User: The target is a KaiC-like domain-containing protein.

Target sequence: MAMTIVDTSFPQILQQYNNRAVIMIEQSAEGYFEKNIETIKLLIDNGFKGIYISFQRPFMNVYSMFKRYDIDTSKLLFIDAAAALSGEKQEENDRCIHISGEIDIDEIVRAIYTALPRLQSKKTFIFIDSLTTIALYKPLSETMRFSEFLVSLVRKEEQQQTSLIFNVAEDLAQKKFIQEVAFRVDEVIRV

Starting minibinder: YNSRSFRLYRKYRRRLLRAGDDAKAEELMELFRAYLDENANVDVDSDEALEELEEMFRDFVGL

Backbone model:
């Protein structure tokens, strides 16, 4: 399945930044998750492997949807930050790191450091769904610090070419937060 | 944020980052933020605004 919108060149955009791009994707509400699926499939089909960090959907929901849409999940590792909100973990899966207890930024950071070397890929991405969801659970200052940390990590990682991809809901009331993030990214793409 | 003014800003930010001048890139961000604040009621994506912005950015980065 290919994206039918502006972003069929998305992998080439990453290549312009030596696959170390920091990208914000502004997504409208219509077909929001399907747009995530299209983005992930396009990246994998172009040789990327990645980490999918989910703050809204439990791992099994995301995983089953990705399998239904023929995404090669062997190219992905998942960080499930929604587990505490969806109840206790029901199944173990080697592809997923579950965040225990409340959403804890330090725990997510450690999970990222655990997952990156396991990808064993030259071209990697970290996809975060979503900055807007994080802002619901954490103070704005903490969300900004997390975003700044991720940008710094991606730009300074020497062993892999890692791109960082944030999605945000286009119609958010928190325009100032979104603007502050937009000042720090390499590209903003609308879908 | 995929507007003409933001794309112009990112062009110059990228130049500074490629040159390794992270501190100057932060200063550029503050310069653009101040411009947006001062021009909140103006179309900052007009041809006139973009000419002004590009002159301001070029002066700042030393071009």
């Amino acid at each position: 399945m290919a994206m039918t919108i502006v972003d069929t060149s998305f992998p080439q955009i990453l290549q312009q930044y030596n696959n170390r791009a920091v990208i914000m994707i502004e997504q409208s509400a219509e077909g929001y998750f399907e747009k995530n699926i299209e983005t992930i499939k396009l990246l994998i089909d172009n040789g990327f492997k990645g980490i999918y960090i989910s703050f809204q959907r439990p791992f099994m929901n995301v995983y089953s949807m990705f399998k239904r849409y023929d995404i090669d999940t062997s190219k992905l590792l998942f960080i499930d930050a929604a587990a505490a909100l969806s109840g206790e973990k029901q199944e173990e899966n080697d592809r997923c790191i579950h965040i225990s207890g409340e959403i804890d930024i330090d725990e997510i950071v450690r999970a990222i450091y655990t997952a990156l070397p396991r990808l064993q890929s030259k071209k990697t991405f970290i996809f975060i769904d979503s900055l807007t969801t994080i802002a619901l659970y954490k103070p704005l200052s903490e969300t900004m610090r997390f975003s700044e940390f991720l940008v710094s990590l991606v730009r300074k990682e020497e062993q892999q070419q890692t791109s960082l991809i944030f999605n945000v809901a286009e119609d958010l009331a928190q325009k100032k937060f979104i603007q502050e993030v937009a000042f720090r990214v390499d590209e903003v793409i609308r879908v | 944020y995929n507007s003409r003014s933001f794309r112009l800003y990112r062009k110059y930010r990228r130049r500074l980052l490629r040159a390794g001048d992270d501190a100057k890139a932060e200063e550029l961000m503050e310069l653009f933020r101040a411009y947006l604040d001062e021009n909140a009621n103006v179309d900052v994506d007009s041809d006139e605004a973009l000419e002004e912005l590009e002159e301001m950015f070029r002066d700042f980065v030393g071009l």

All structures and outcomes discussed here are computed predictions, unverified by experiment.

The first round is Y1T. Claim: this variant binds better than the starting design. Agree or disagree?

Reply: Disagree; predicted binding is about equal. Tyr1, in the binder's opening loop, rests against target Ile178, Gln179, Ala182 and Val188 and hydrogen-bonds to the Gln179 backbone. The smaller threonine loses that bond and Val188 but hydrogen-bonds to target Glu26, while binder Phe6 gains contact with Gln179 and Ala182. These changes may cancel out. The starting design remains the current lead.

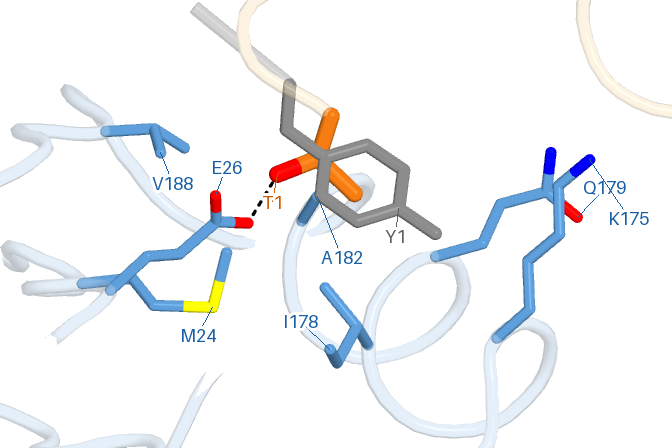
Y1T beside target Glu26, Ile178, Gln179 and Ala182, with the old side chain gray, the new one orange and target residues blue. Each close-up shows one of several predicted models, with close polar atoms joined by dashes; the text counts only contacts that most of the models share.

User: Label Y9M as a gain, a loss or neutral for binding.

Reply: A predicted loss. Tyr9, in the binder's first helix, lies against target Phe183 and hydrogen-bonds to its backbone. With methionine, the binder has no reliable placement, perhaps because both the ring and the hydroxyl are gone. Tyr9 stays.

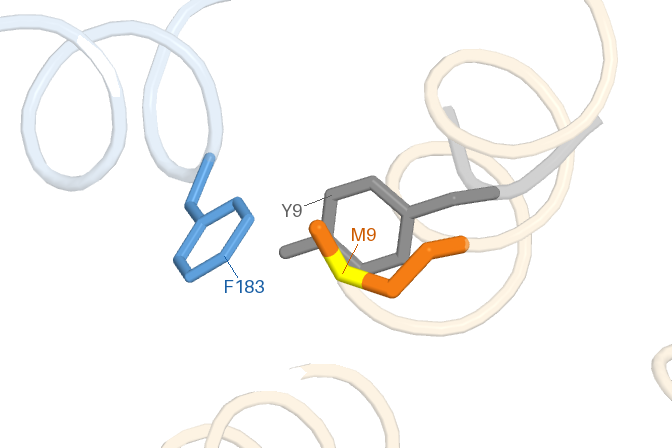
Y9M with target Phe183.

User: Would E26V be a step backward?

Reply: No, the prediction is more like standing still. Binder Glu26, in the second helix, forms a salt bridge with target Arg184. Valine makes no lasting contact, but binder Arg13 gains a hydrogen bond to the Arg184 backbone, which may compensate. The substitution is not kept.

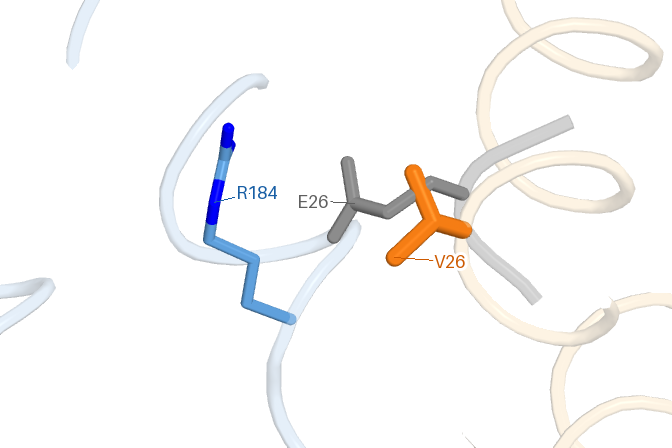
E26V with target Arg184.

User: Classify the effect of Y1F on affinity: enhancing, neutral or detrimental?

Reply: Neutral, as modelled. Phenylalanine keeps tyrosine's packing and adds target Ala173. The hydrogen bond to target Gln179 disappears, while the residue's backbone bonds to target Glu26. It looks like an even trade, and the current lead stands.

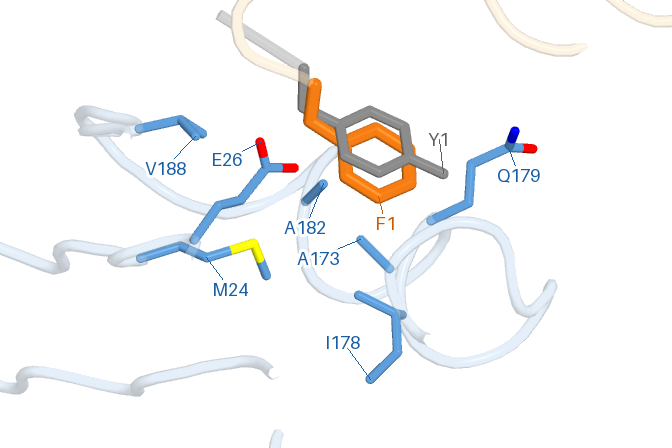
Y1F among target Glu26, Ala173, Ile178 and Gln179.

User: Claim: the F6W variant is a better binder than the current lead. Agree or disagree?

Reply: Agree, it is predicted to bind better. Phe6, in the binder's first helix, touches only target Phe183, whereas tryptophan also spans Gln179 and Ala182. Its larger ring probably buries more of this target helix, outweighing the loss of the salt bridge from binder Glu26 to target Arg184. F6W is carried forward.

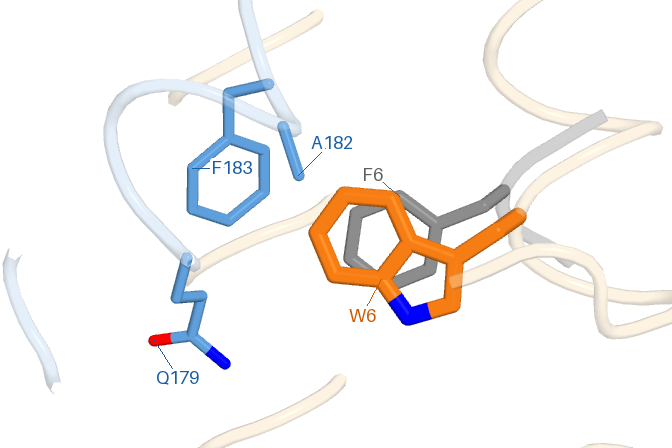
F6W with target Gln179, Ala182 and Phe183.

User: With Trp6 in place, is Y1F a gain, a loss or neutral?

Reply: Neutral in the prediction. Binder Tyr1 now hydrogen-bonds to the backbones of target Ala173 and Gln179. Phenylalanine, lacking the hydroxyl, gives up those bonds, but it preserves the other contacts and adds packing against target Glu26, which may make up the difference. Tyr1 stays.

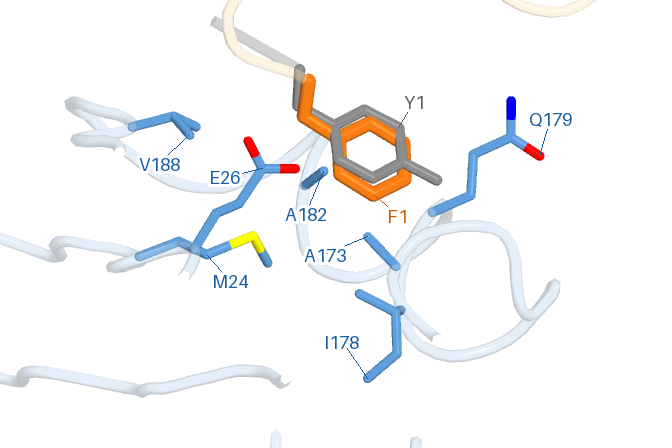
Y1F near target Glu26, Ala173, Gln179 and Val188.

User: Would Y1T, F32V and R33M together be a step backward?

Reply: Yes, predicted binding worsens sharply. In the binder's second helix, Phe32 and Arg33 both press on target Phe183, and Arg33 pairs with target Glu180. The variant cannot be placed with confidence. Valine is shorter and methionine uncharged, so lost packing and charge pairing are plausible causes. Y1T alone is neutral in the starting design, but this round isolates none of the substitutions, and all are dropped.

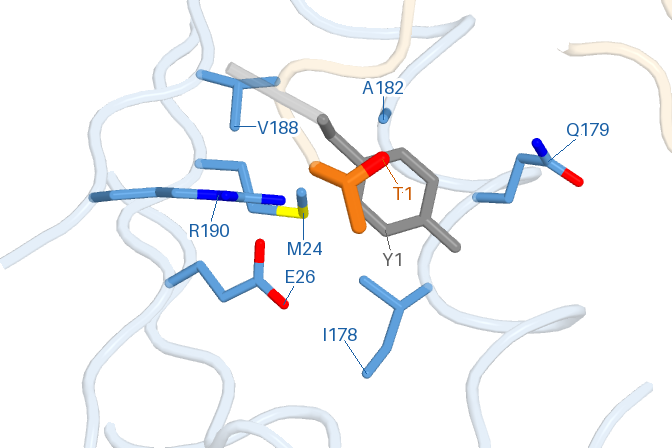
Y1T with target Glu26, Ile178, Ala182 and Val188.

User: Is E26R enhancing, neutral or detrimental for affinity?

Reply: Enhancing, by prediction. Binder Glu26 only grazes target Arg184 in the current lead, while arginine forms a salt bridge with target Glu148. Binder Asn2 and Arg10 also gain hydrogen bonds to the backbones of target Val188 and Ala182, respectively. Arg10 stops touching Val188, and binder Arg7 replaces Arg14 as the partner of target Glu187. Since valine here is neutral in the starting design, the benefit probably comes from the new interactions more than from removing the acid. E26R is kept.

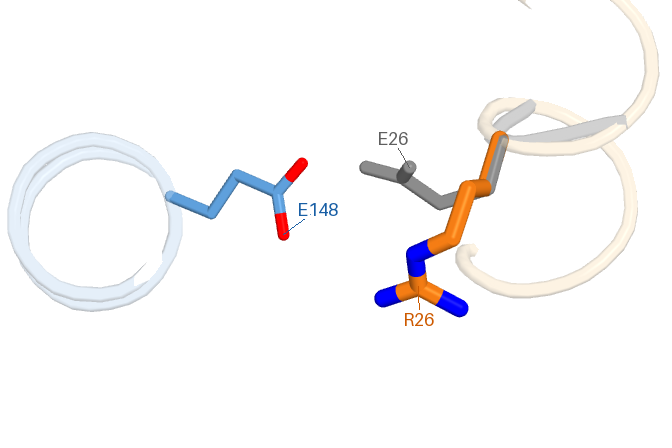
E26R with target Glu148, the old binder superimposed on the new pose.

User: Claim: Y1F improves on this new lead. Agree or disagree?

Reply: Disagree; it is predicted to bind far worse. Phenylalanine retains tyrosine's packing and adds target Ala173 and a backbone hydrogen bond to target Glu26. Elsewhere, however, the new bonds from binder Asn2, Arg7 and Arg10 vanish, and Arg10 and Arg14 return to their former partners. That reversal may be the cost, as the local contacts do not explain it. The substitution is dropped.

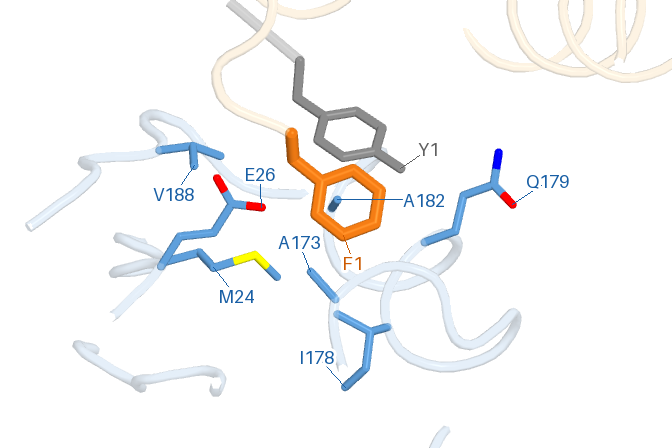
Y1F beside target Glu26, Ala173, Ala182 and Val188.

User: Label the combination Y1N, M29I and F60V as gain, loss or neutral.

Reply: A predicted gain. Binder Asn1 keeps contact with target Ala182 and Val188 but lets go of Ile178 and Gln179. Ile29, in the binder's second helix, sits against target Phe183 and Arg184 just as methionine does. Position 60, in the third helix, has no stable target contact before or after. Binder Arg7 loses its salt bridge, and Arg13 its bond to the target Arg184 backbone. The contacts do not account for the improvement, and no single substitution can take credit. All three enter the current lead.

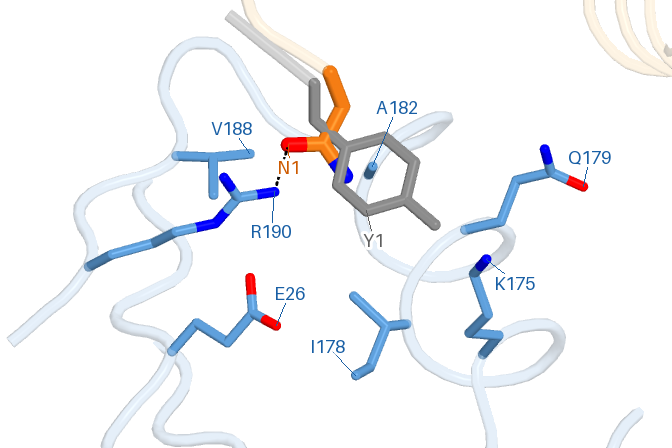
Y1N with target Ile178, Gln179, Ala182 and Val188.

User: Would R10Q set this binder back?

Reply: Yes, modelled binding falls steeply. Arg10, in the binder's first helix, hydrogen-bonds to the backbones of target Ala182 and Val185 and leans on Asp186. The shorter, neutral glutamine only brushes this stretch. Binder Asn1 loses its packing too, as does Leu17 against target Arg155. Arginine's reach and hydrogen-bond donors seem suited to the backbone where the target helix ends. Arg10 stays.

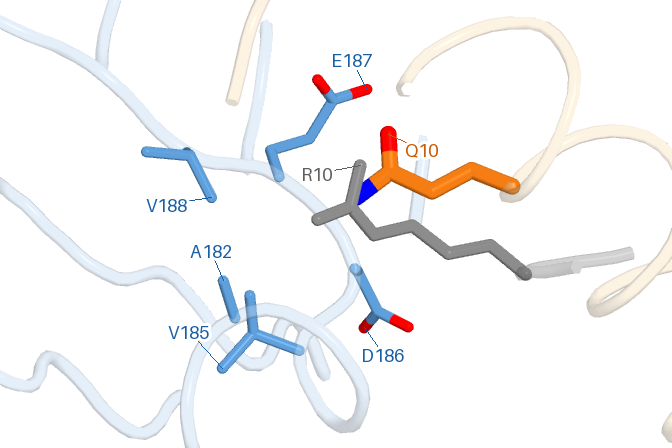
R10Q with target Ala182, Val185 and Asp186.

User: Classify R10K, L17K and D22Q together: enhancing, neutral or detrimental?

Reply: Strongly detrimental to predicted affinity. Binder Lys10 keeps the charge but loses arginine's bonds to the target backbone. Replacing Leu17 in the first helix with lysine adds a salt bridge to target Asp186, but sets a positive charge beside target Arg155. In the second helix, D22Q trades a salt bridge with Arg155 for a hydrogen bond to target Ser152. The binder's opening loop also loses contacts. Any of these could contribute, and the variant is set aside.

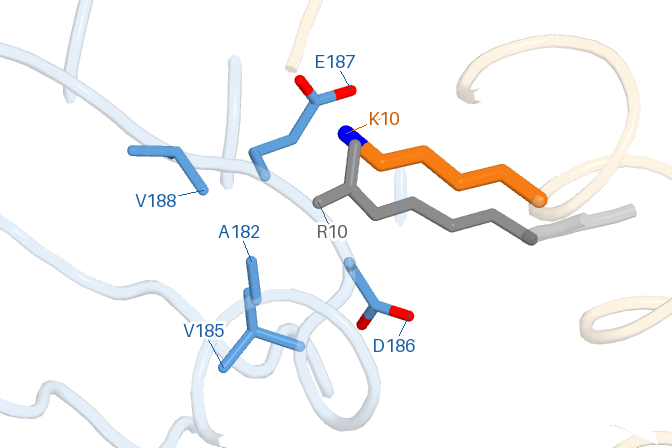
R10K with target Ala182, Val185, Asp186 and Glu187.

User: Claim: a variant with R13Q, R14V and L17Y outperforms the current lead. Agree or disagree?

Reply: Disagree; expected binding is much worse. In the current lead's first helix, Arg13 hydrogen-bonds to the target Phe183 backbone and lies along Arg184, Arg14 rests on target Tyr17, and Leu17 meets target Arg155. The variant docks differently: its Gln13 has no steady partner, its Val14 meets target Pro58, Ala82, Ala83 and Ser86, and its Tyr17 meets target Arg57, Pro58 and Asn61. Together, the original side chains probably help hold the helix at its site, and they are retained.

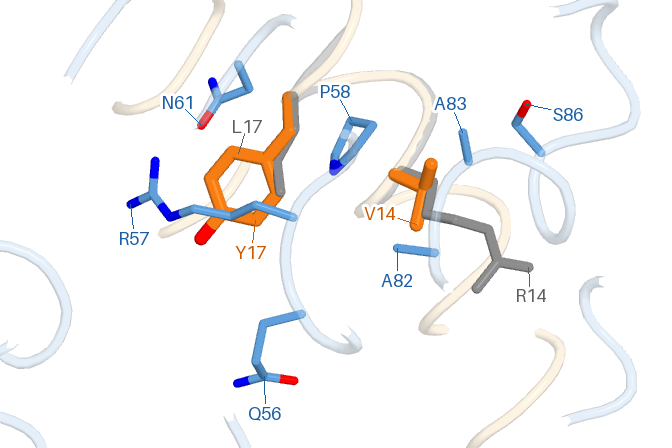
R14V and L17Y near target Arg57, Pro58, Asn61 and Ala83, the old binder superimposed on the new pose.

User: Gain, loss or neutral for R14Y, F32L and R33F?

Reply: A large predicted loss. These substitutions alter the binder's contacts with target Tyr17 and Phe183, and no dependable pose emerges. Replacing binder Arg33 removes a positive charge near target Lys176 and Arg184, but also the partner for Glu180. Hydrophobic replacements apparently do not suffice, though their separate effects are unknown. The current lead stands.

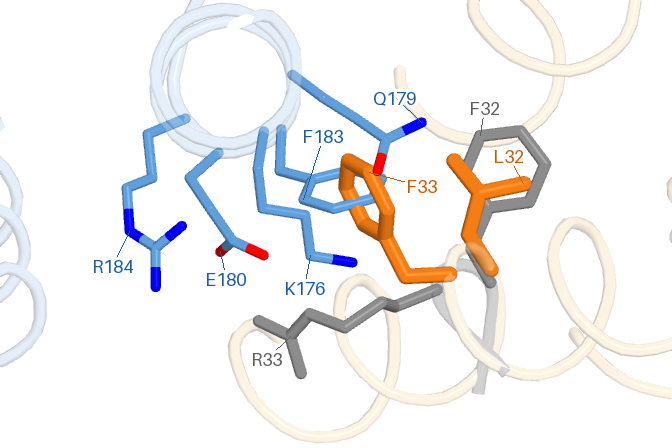
R33F and F32L near target Lys176, Glu180 and Phe183, the variant superimposed on the earlier design's pose.

User: Would Y9M, R13E and R14V be a step backward?

Reply: Yes, computed binding worsens. Binder Tyr9 and Arg13 both hydrogen-bond to the target Phe183 backbone, and the variant loses these bonds and shifts position. Its Met9 has no consistent contact, its Glu13 skims target Gln56, and position 14 leaves target Tyr17 for Pro58, Ala83 and Ser86. Losing the backbone anchors may contribute, but both relocated variants also share V14 as a replacement for arginine, so the cause is unresolved. Nothing is carried forward.

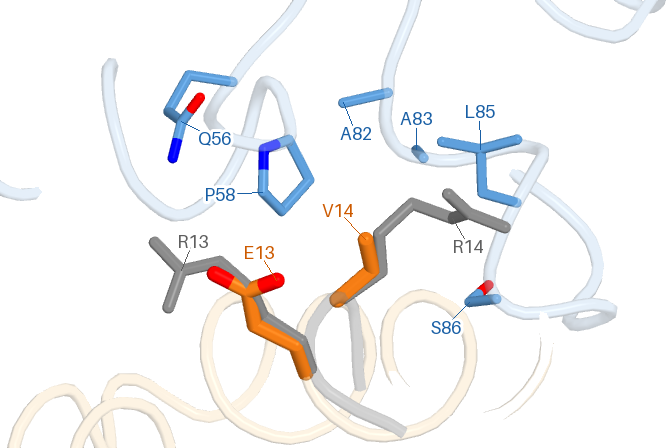
R14V and R13E near target Gln56, Pro58, Ala83 and Ser86, the old binder superimposed on the new pose.

User: How does R14W affect affinity: is it enhancing, neutral or detrimental?

Reply: Highly detrimental, as predicted. Both arginine and tryptophan lie against target Tyr17, so the contacts offer no clear explanation. The positive charge or flexibility of binder Arg14 may matter, and it stays.

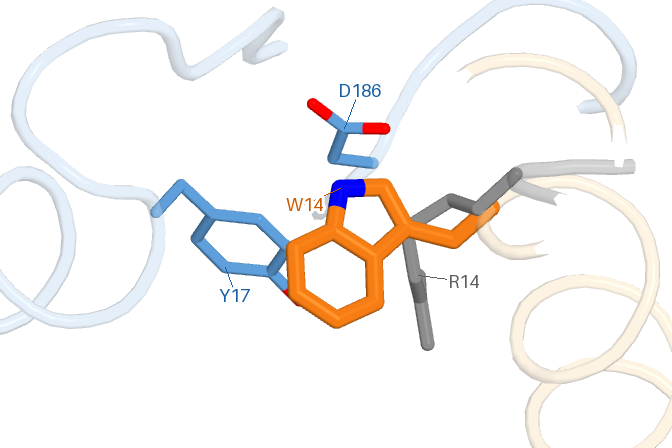
R14W with target Tyr17 and Asp186.

User: Claim: R13K makes a better binder than the current lead. Agree or disagree?

Reply: Disagree; modelled binding is far weaker. Lysine keeps the hydrogen bond to the target Phe183 backbone and adds one to that of Val185, but no longer lies along Arg184. Binder Arg10 loses its bonds to target Ala182 and Val185, and Leu17 leaves target Arg155. New links from binder Asn1 to target Glu26 and binder Arg14 to target Glu187 apparently cannot compensate. Lysine may disturb Arg10 by competing for Val185. Arg13 is retained.

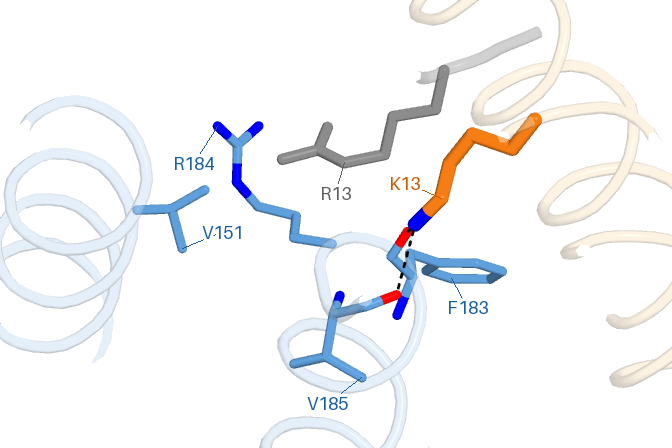
R13K with target Phe183, Arg184 and Val185.

User: Label Y9F, R13P and R26P together as gain, loss or neutral.

Reply: A severe predicted loss. Phenylalanine lacks the hydroxyl that binder Tyr9 offers the target Phe183 backbone. The prolines remove the arginines that bond to that backbone and to target Glu148, and may also distort the binder's first and second helices. The variant has no trustworthy placement, and these effects cannot be separated. It is discarded.

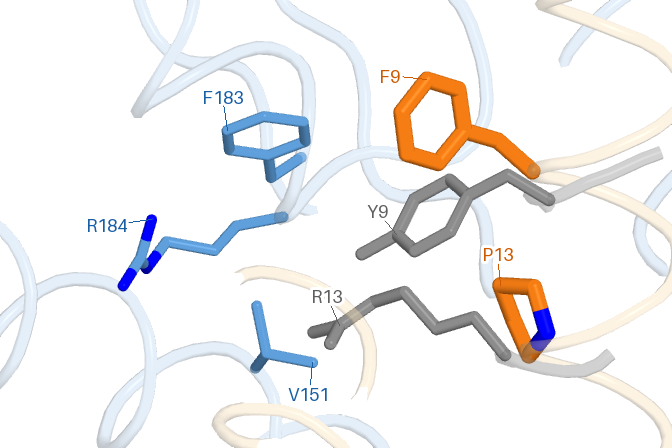
R13P and Y9F near target Val151, Phe183 and Arg184, the variant superimposed on the earlier design's pose.

User: Which design is best overall, and what does this target want from a binder?

Reply: The best carries Y1N, F6W, E26R, M29I and F60V. It is predicted to bind far better than the start, with a confidently modelled interface.

Its sequence: NNSRSWRLYRKYRRRLLRAGDDAKARELIELFRAYLDENANVDVDSDEALEELEEMFRDVVGL

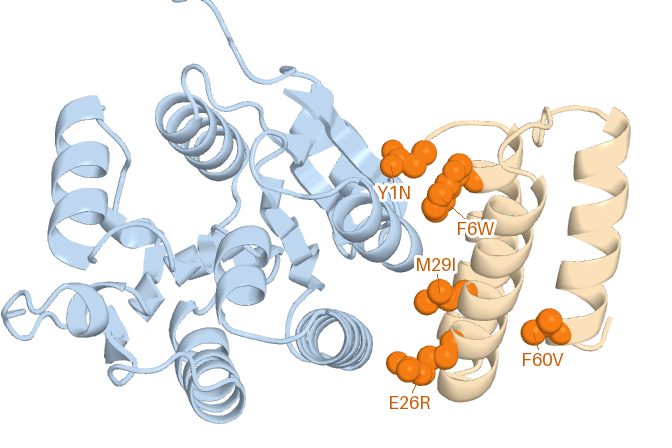
The final complex, with the target pale blue, the binder pale orange and side chains that differ from the start shown as orange spheres.

The predictions favor surrounding target Phe183 with aromatic and aliphatic side chains: binder Trp6, Tyr9, Ile29, Phe32 and Leu36, joined by Arg33. The broad ring at position 6 helps as a single substitution.

They also favor hydrogen bonds to the target backbone from binder Asn2, Tyr9, Arg10 and Arg13, and keeping binder Arg14 against target Tyr17. Around this center, opposite charges pair up: binder Arg26 with target Glu148, Asp22 with Arg155, Arg33 with Glu180, and Asp37 with Lys176. Of these pairs, only the first is supported by a single substitution.

Binder position 1 need not be aromatic, but its tolerance depends on the rest of the design. The predictions argue against methionine at 9, glutamine at 10, lysine at 13 and tryptophan at 14. Combined substitutions also caution against replacing Phe32 and Arg33 together or putting prolines in the contact helices. Where arginine bonds to the target backbone, preserving its charge alone appears insufficient.